# Redesigning a minibinder against a SpoIIAA-like protein

The target was a SpoIIAA-like protein from Bacteroidia.

Target sequence: MEIYSSPVVRIEFDTTKKLLLQKWIGFASSVQFREAIDKTVEFVKGNQVKYLMSNTVEQKPVGPEESKYAASVMPQLFGGGVKAMAFVMPKNVITKLALSSFAKEKGMPDNVQYFDNLAEAETWLLKH

Starting binder sequence: SKEEEEEKKIFKEYIEYLKKEGGEFPIMKKIIEILETKNLEKEFNPGLGIMLYYMLERVKKANQ

Predicted starting complex, target first:
Amino acid sequence: MEIYSSPVVRIEFDTTKKLLLQKWIGFASSVQFREAIDKTVEFVKGNQVKYLMSNTVEQKPVGPEESKYAASVMPQLFGGGVKAMAFVMPKNVITKLALSSFAKEKGMPDNVQYFDNLAEAETWLLKH
Amino acid sequence: SKEEEEEKKIFKEYIEYLKKEGGEFPIMKKIIEILETKNLEKEFNPGLGIMLYYMLERVKKANQ
């Protein structure tokens, strides 16, 4: 079911899988981006959400302050019951990350991961 | 293009923040080097930015 929609994002909840899916499109203003993040937090606090998938394949850049804001609310999402988060990114981004030492980085938590396709991301999420 | 110049500016802002807040941590120094040497500026993704900032906060907390 759709829980939020704007010109830059659609947020849908799969009630069977307890999976919240964000599909981002284009350039979001600071207000548009933060509002969507706030709606995500609000929904997680009011509903049984186990998994979050952020589809960023068609997303254009946001400012560093917006990414900082989104990262700052991640503890609230986990505290609200979210078990794992997946970020789906363009294949060319994932290819560059895989060819670098970045994939060996040990600072990322076990329940946060990036993917280049939705099906793989969902399968991974559902194992948590 | 104008879009490409804006993306480059945004990438530089991410790198500057990571250096300022995390440049003293060995793990973050390695990540910053990777980001700068792999030419990710034209393909810097908001999801990656969020993951990087979340990683930075975890590294900072682990070293307090």

All structures and binding changes described here were predicted by computation, and none was measured.

1. Phe44Val, in the binder's loop before helix 3, was predicted to impair binding. Both side chains only grazed target Pro61, so direct contacts did not explain the result. Elsewhere, binder Tyr17 lost contact with target Lys68, and binder Tyr54 with target Phe78, suggesting an indirect effect. The starting design remained the baseline.

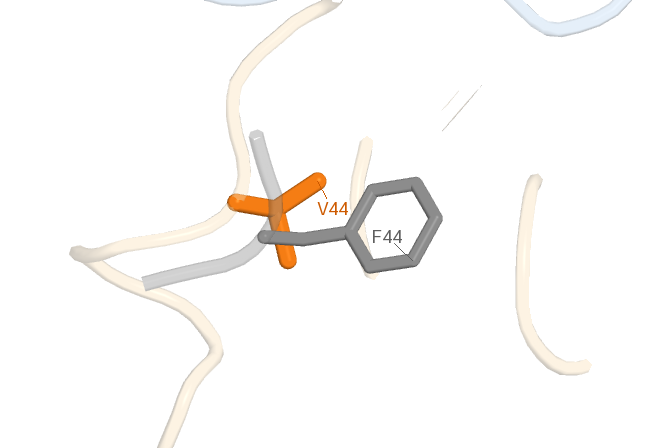
Phe44Val is shown with the old side chain gray and the new one orange; target residues, blue in close-ups, are too distant to appear here. Only one of the repeated predictions is pictured each time, with dashes for its possible hydrogen bonds; the description keeps to bonds found in a majority of the models.

2. Glu13Asp in helix 1, Asn45Arg in the loop, and Ile50Met and Leu52Glu in helix 3 together made the modelled interface deteriorate sharply. Arg45 hydrogen-bonded to the target backbone at Thr56, Val57 and Gln59, and Met50 exchanged target Ser67 for Met74. However, Asp13 barely reached target Pro64, and Glu52 nearly lost target Phe102. Putting a charge where leucine had met an aromatic ring was plausibly costly, though that replacement was not tested alone. None was kept.

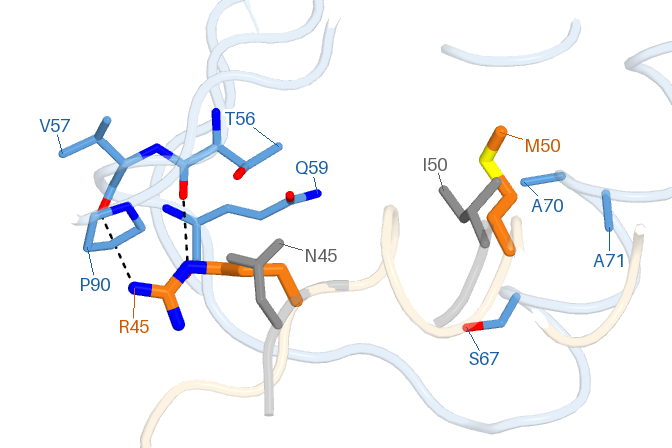
Asn45Arg and Ile50Met are shown with target Thr56, Val57, Gln59, Ser67, Ala70, Ala71 and Pro90.

3. Arg58Lys, in helix 3, left predicted binding essentially unchanged. Lysine preserved the positive charge and the contact with target Pro109 but lost arginine's hydrogen bond to the backbone of target Gly107. That bond therefore seemed to contribute little. The baseline kept Arg58.

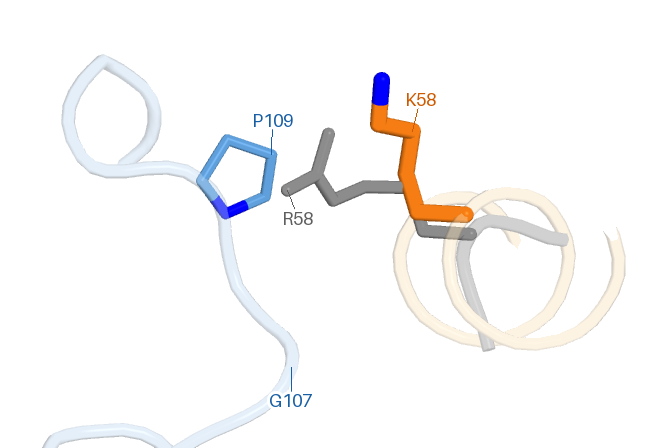
Arg58Lys is shown with target Gly107 and Pro109.

4. A variant combining Glu7Phe in helix 1, Asn39Tyr in the loop, and Tyr53Trp and Met55Leu in helix 3 was predicted to impair binding. Phe7 gained contact with target Phe27, but Tyr39 lacked the earlier backbone hydrogen bond to target Lys96. Trp53 reached target Ala71 while leaving Pro64 and Ser67. Leu55, shorter than methionine and branched, retained target Phe102 but lost Gly107 and Met108. The losses may have outweighed the gains, and the baseline stood.

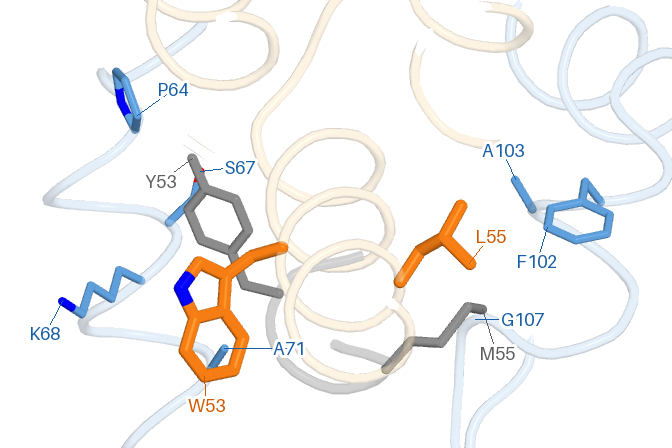
Tyr53Trp and Met55Leu are shown with target Pro64, Ser67, Lys68, Ala71, Phe102 and Gly107.

5. With Glu24Gln in the loop after helix 1 and Lys38Asn at the end of helix 2, the modelled interface improved. Position 24 had no lasting target contact before or after. Lys38 had rested against target Ser100, whereas Asn38 only brushed target Lys96 and Ser100. Each replacement removed a charge, but the contacts did not account for the gain. Both entered the baseline.

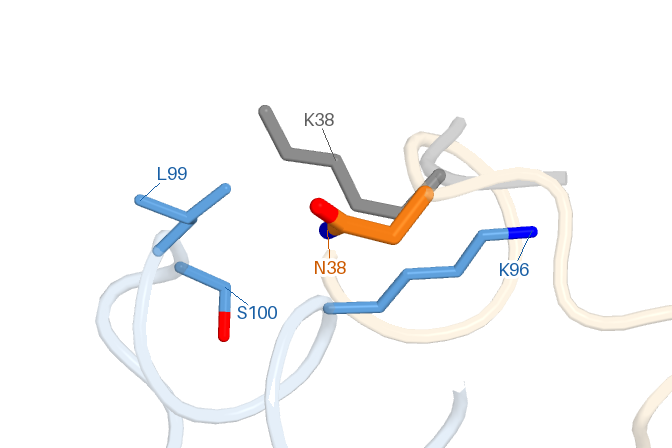
Lys38Asn is shown with target Lys96, Leu99 and Ser100.

6. Pro46Gly, at the start of helix 3, made no appreciable difference to predicted binding. Proline had lain against the target loop from Gln59 to Val62. Glycine gave up that packing and formed a backbone-to-backbone hydrogen bond with target Lys60. Unlike proline, glycine has an amide hydrogen to donate, and the new bond may have roughly repaid the lost contacts. The baseline was unchanged.

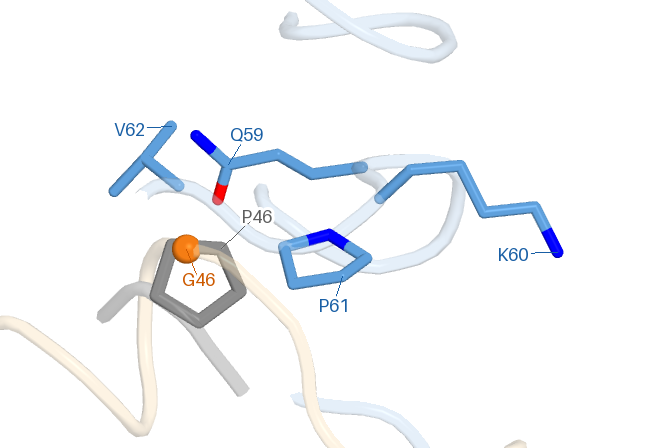
Pro46Gly is shown with target Gln59, Lys60, Pro61 and Val62.

7. Glu7Arg and Tyr14Arg, both in helix 1, were predicted to impair binding. Arg7 still touched target Pro61 but brought a positive charge close to target Lys60. Arg14 kept a hydrogen bond to target Ser67, yet lost tyrosine's bond to the backbone of target Val62 and its packing against Gly63, Pro64 and Ser67. Charge repulsion was a likely contributor, although the pair did not isolate it. Neither was kept.

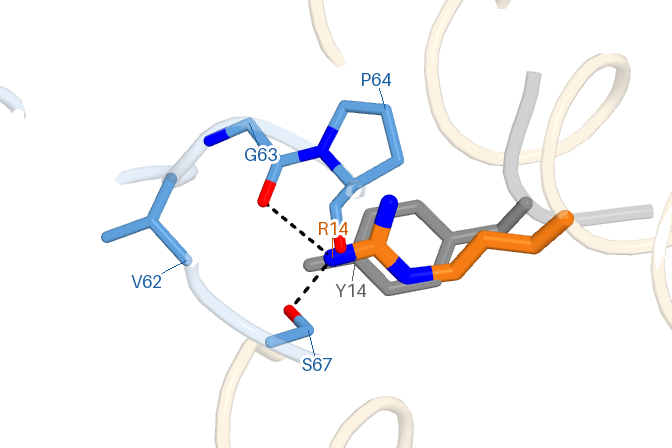
Tyr14Arg is shown with target Val62, Gly63, Pro64 and Ser67.

8. When Glu6Lys in helix 1, Leu40Met and Glu43Tyr in the loop, and Pro46Gly in helix 3 were combined, the modelled interface improved. Lys6 met target Phe27, where glutamate had made no consistent contact, and Met40 added target Leu97 to its contact with Lys96. Tyr43 gave up a hydrogen bond to target Asn92 and a salt bridge to Lys96, but lay against both residues and Val93. Gly46 again bonded to the backbone of target Lys60. Since Pro46Gly alone had been neutral, the gain probably needed at least one of the other replacements, perhaps through broader nonpolar contact. All four were carried forward.

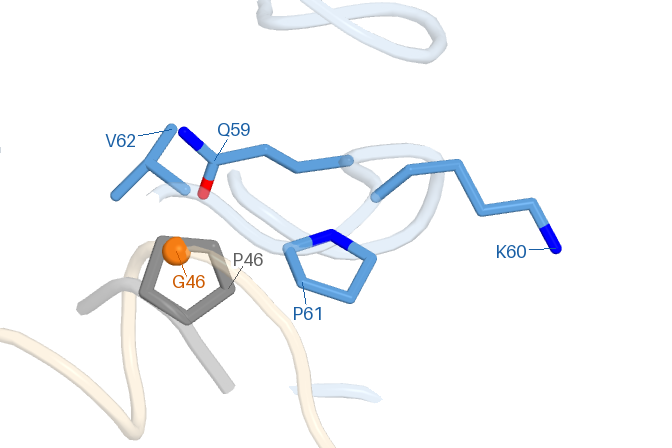
Pro46Gly is shown beside target residues Gln59 through Val62.

9. After Gly47Arg, near the start of helix 3, predicted binding stayed about level. Glycine's backbone had hydrogen-bonded to target Gln59 and Tyr114. Arginine kept only the Gln59 bond, while its side chain met target Thr56, Phe87, Met89 and Tyr114. Nearby, binder Ile50 lost target Phe87, and binder Met51 lost a backbone hydrogen bond to target Tyr114. The added bulk apparently won contacts at its neighbours' expense, and Gly47 stayed.

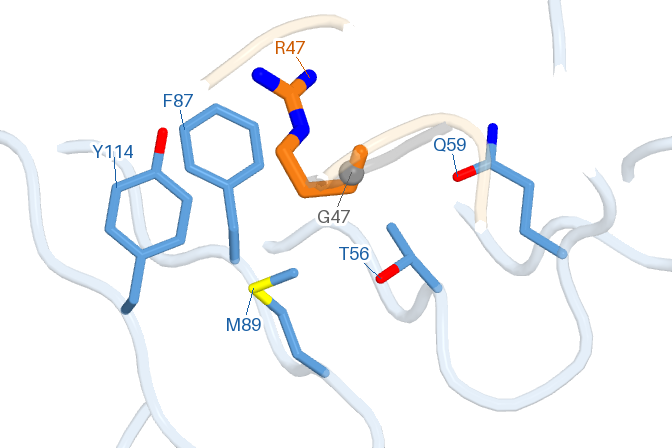
Gly47Arg is shown with target Thr56, Gln59, Phe87, Met89 and Tyr114.

10. Pairing Tyr17Glu in helix 1 with Asn45Thr in the loop made the modelled interface deteriorate. Glu17 stayed against target Pro64 and added a salt bridge to Lys68. Thr45 kept a hydrogen bond to target Thr56 but lost asparagine's bond to that residue's backbone. Backbone bonds also disappeared between binder Gly46 and target Lys60, and from binder Gly47 and Met51 to target Tyr114. Asparagine may have helped seat the start of helix 3, though the two replacements were not separated. The baseline was retained.

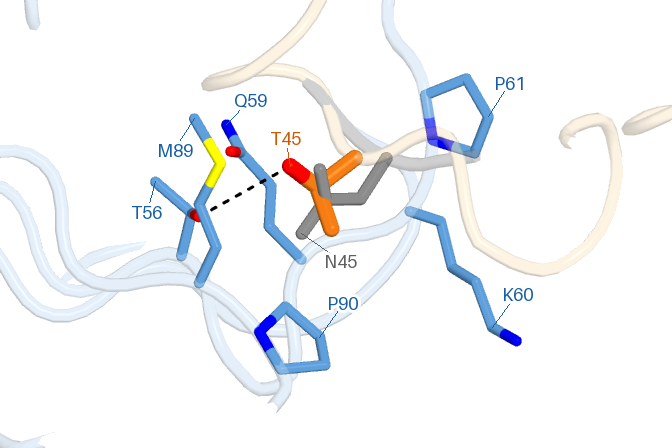
Asn45Thr is shown with target Thr56, Gln59, Lys60, Pro61, Met89 and Pro90.

11. On its own, Glu7Leu in helix 1 was predicted to impair binding. In the baseline, glutamate touched target Phe27, Lys60 and Pro61 and formed a salt bridge with that lysine. Leucine retained only the Pro61 contact. The position appeared to benefit from a side chain offering both a negative charge and enough reach to meet the nearby rings. Glu7 remained.

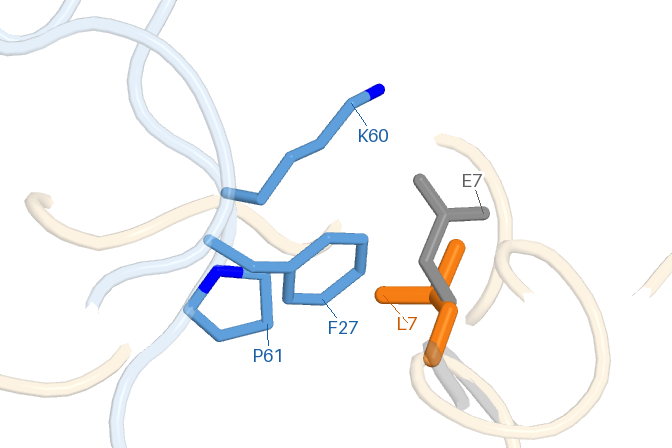
Glu7Leu is shown with target Phe27, Lys60 and Pro61.

12. Tyr54Phe, in helix 3, left the modelled interface about as favourable as before. Without its hydroxyl, the ring still sat against target Ala71, Met74 and Met108, although it lost Pro109. In this setting the ring seemed to do most of the work, as would suit a nonpolar patch. The baseline kept tyrosine.

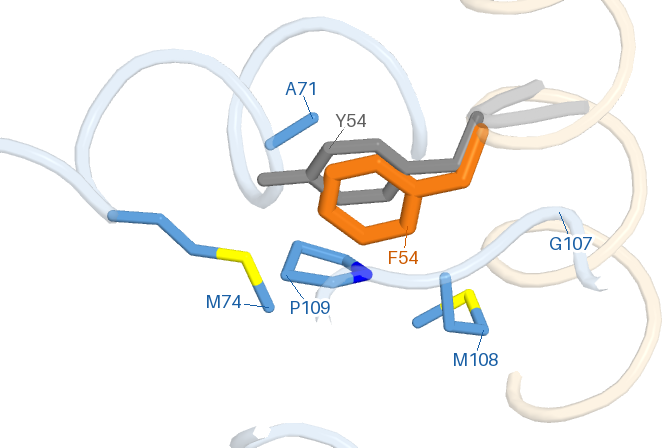
Tyr54Phe is shown with target Ala71, Met74, Gly107, Met108 and Pro109.

13. Tyr14Ser, in helix 1, had little effect on predicted binding. Tyrosine had covered target Gly63, Pro64 and Ser67 and hydrogen-bonded to the last, whereas serine only skimmed target Val62 and Pro64. Meanwhile, binder Lys30 and Ile31 gained contact with target Glu105, and binder Gly46 gained a backbone bond to target Gln59. Either these gains compensated, or the tyrosine mattered less than its contacts implied. The replacement was not adopted.

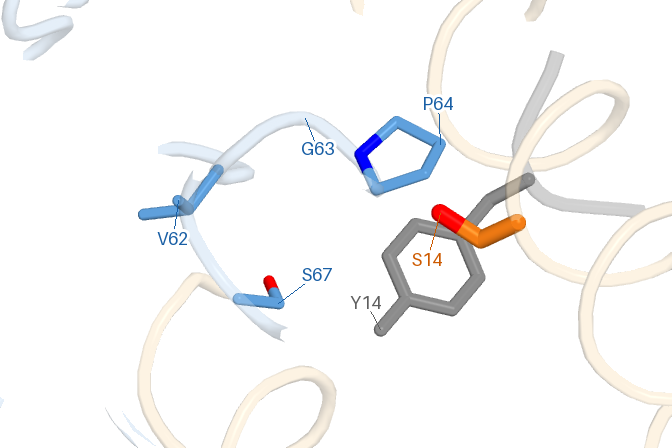
Tyr14Ser is shown with target Val62, Gly63, Pro64 and Ser67.

14. Ile10Val and Tyr17Ile in helix 1, together with Met51Arg and Tyr53Trp in helix 3, were predicted to impair binding severely. The smaller Val10 lost target Phe27, while Ile17 maintained contact with target Pro64. Arg51 hydrogen-bonded to the backbone of target Phe102 but placed a charge among Phe102, Met108 and Tyr114. Trp53 kept target Lys68 and lost Ser67 and Ala71. Removing a charged group from water is generally costly, making Arg51 a reasonable suspect alongside the lost packing. All four were discarded.

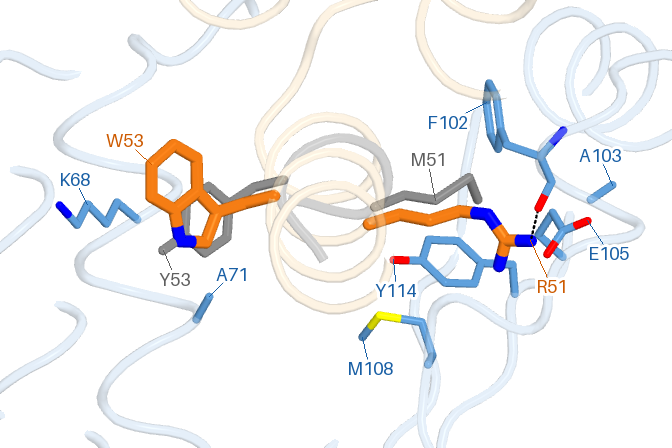
Met51Arg and Tyr53Trp are shown with target Lys68, Ala71, Phe102, Met108 and Tyr114.

15. Tyr17Ser, in helix 1, was predicted to improve binding. Serine touched target Pro64 as tyrosine had, so the differences lay elsewhere. Binder Glu21 formed a salt bridge with target Lys68, and binder Ile31 and Ile34 gained contacts with target Glu105 and Ser101, respectively. Binder Tyr14 drew away from target Gly63 and Ser67. A small side chain at position 17 may have let the helices settle more favourably. Ser17 joined the baseline.

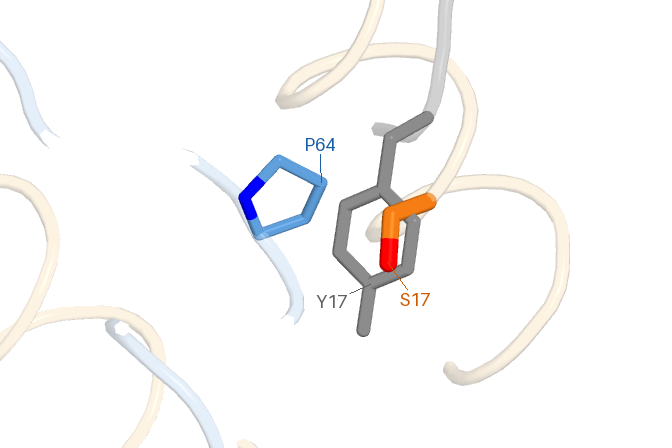
Tyr17Ser is shown with target Pro64.

16. Tyr54Phe in helix 3 was tried again, now alongside Ser17, and the modelled interface deteriorated. The ring kept target Met74, Met108 and Pro109 but exchanged Ala71 for Val112, while binder Leu48 lost target Met89. No hydrogen bond from the tyrosine hydroxyl to the target explained the preference, so shifted packing was a possible cause. A replacement that was neutral in one baseline was thus unfavourable in another. Tyr54 stayed.

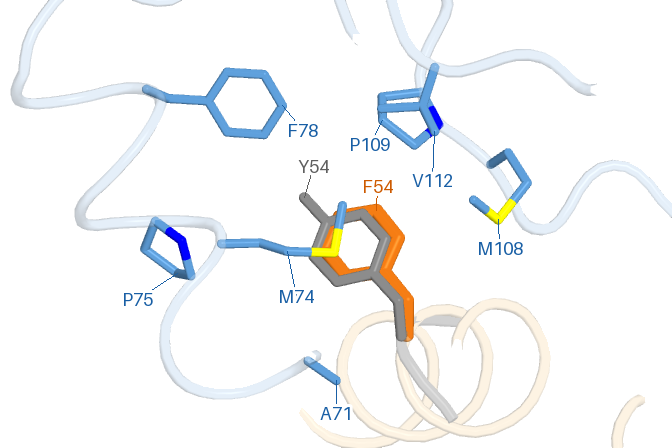
Tyr54Phe is shown with target Ala71, Met74, Pro75, Phe78, Met108, Pro109 and Val112.

17. With Glu7Asp in helix 1, Tyr43Asp in the loop, and Leu48Phe and Met55Leu in helix 3, the modelled interface deteriorated greatly. Asp7 preserved the salt bridge to target Lys60 but no longer reached Phe27. Asp43 hydrogen-bonded to target Asn92 and lost Val93. Phe48 traded target Met89 for Val93, and Leu55 lost target Met108. Each position surrendered a nonpolar contact, so the damage may have been cumulative. The baseline was unchanged.

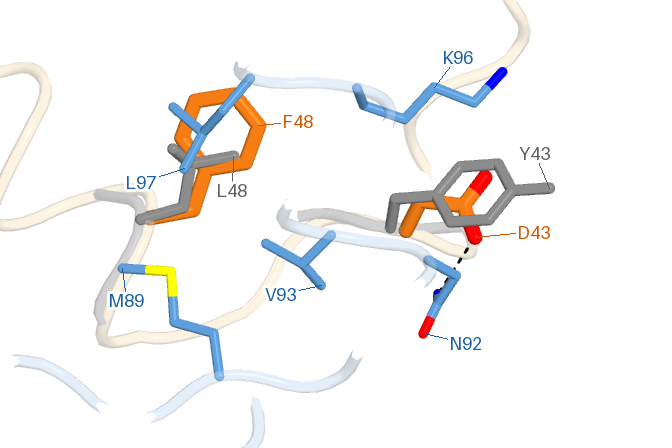
Tyr43Asp and Leu48Phe are shown with target Met89, Asn92, Val93, Lys96 and Leu97.

18. Glu7Gln and Lys8Arg in helix 1, combined with Lys30Arg and Glu33Lys in helix 2, were predicted to impair binding. Gln7, similar in size to glutamate but uncharged, lost the salt bridge to target Lys60 and the contact with Phe27. Arg30 added a salt bridge to target Glu105, while positions 8 and 33 had no persistent target contact in either form. The losses at position 7 resembled those of Glu7Leu and offered the likeliest explanation. None was kept.

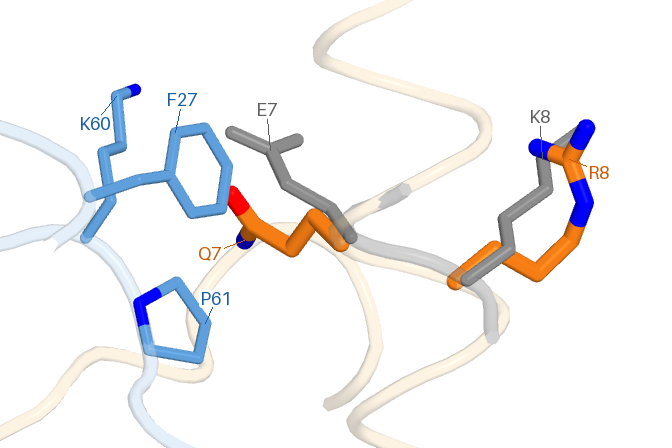
Glu7Gln and Lys8Arg are shown with target Phe27, Lys60 and Pro61.

The best design overall was variant 15, which was predicted to bind far better than the starting design. It carried Glu6Lys, Tyr17Ser, Glu24Gln, Lys38Asn, Leu40Met, Glu43Tyr and Pro46Gly.

Final binder sequence: SKEEEKEKKIFKEYIESLKKEGGQFPIMKKIIEILETNNMEKYFNGGLGIMLYYMLERVKKANQ

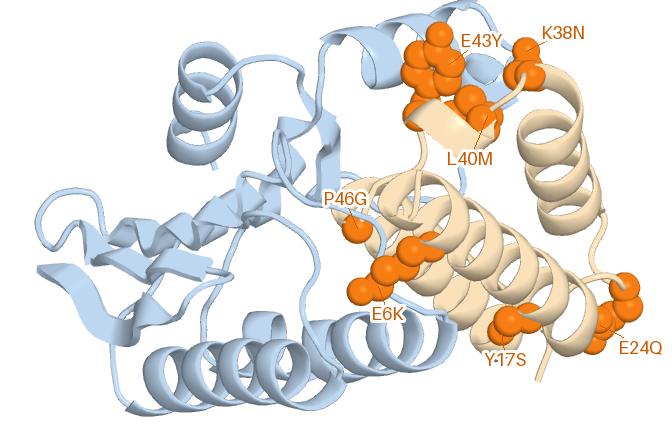
The final complex is shown with the target pale blue, the binder pale orange and the side chains that differ from the start as orange spheres.

Against this target, the predictions favoured a largely nonpolar face on binder helix 3. Its Leu48, Ile50, Met51, Leu52 and Met55 covered a surface that included target Phe87, Met89, Leu97, Phe102, Met108 and Tyr114. Binder Tyr53 lay along target Pro64, Ser67 and Lys68, and binder Tyr54 met the patch around target Met74 and Pro109. From helix 2, Ile31 and Ile34 added further contact with target Phe102.

On helix 1, the predictions favoured glutamate at position 7, opposite target Lys60: every variant that replaced it fared worse, although only leucine was tested alone. Binder Ile10 bridged target Phe27 and Pro61, and a small serine was preferred to tyrosine at position 17. Around the start of helix 3, the best model used Asn45, Gly46 and Gly47 to hydrogen-bond with target Thr56, Lys60 and Gln59. Binder Lys6, Met40 and Tyr43 were supported only as a group with Gly46, and Gln24 and Asn38 only as a pair.

The predictions argued against valine at binder position 44 and, once Ser17 was present, phenylalanine at 54. Less directly, since the evidence came from combined replacements, they disfavoured a positive charge at 7, charged side chains at 51 or 52, loss of Asn45, tryptophan at 53 and leucine at 55. Extra hydrogen bonds or salt bridges did not rescue variants that gave up established contacts elsewhere.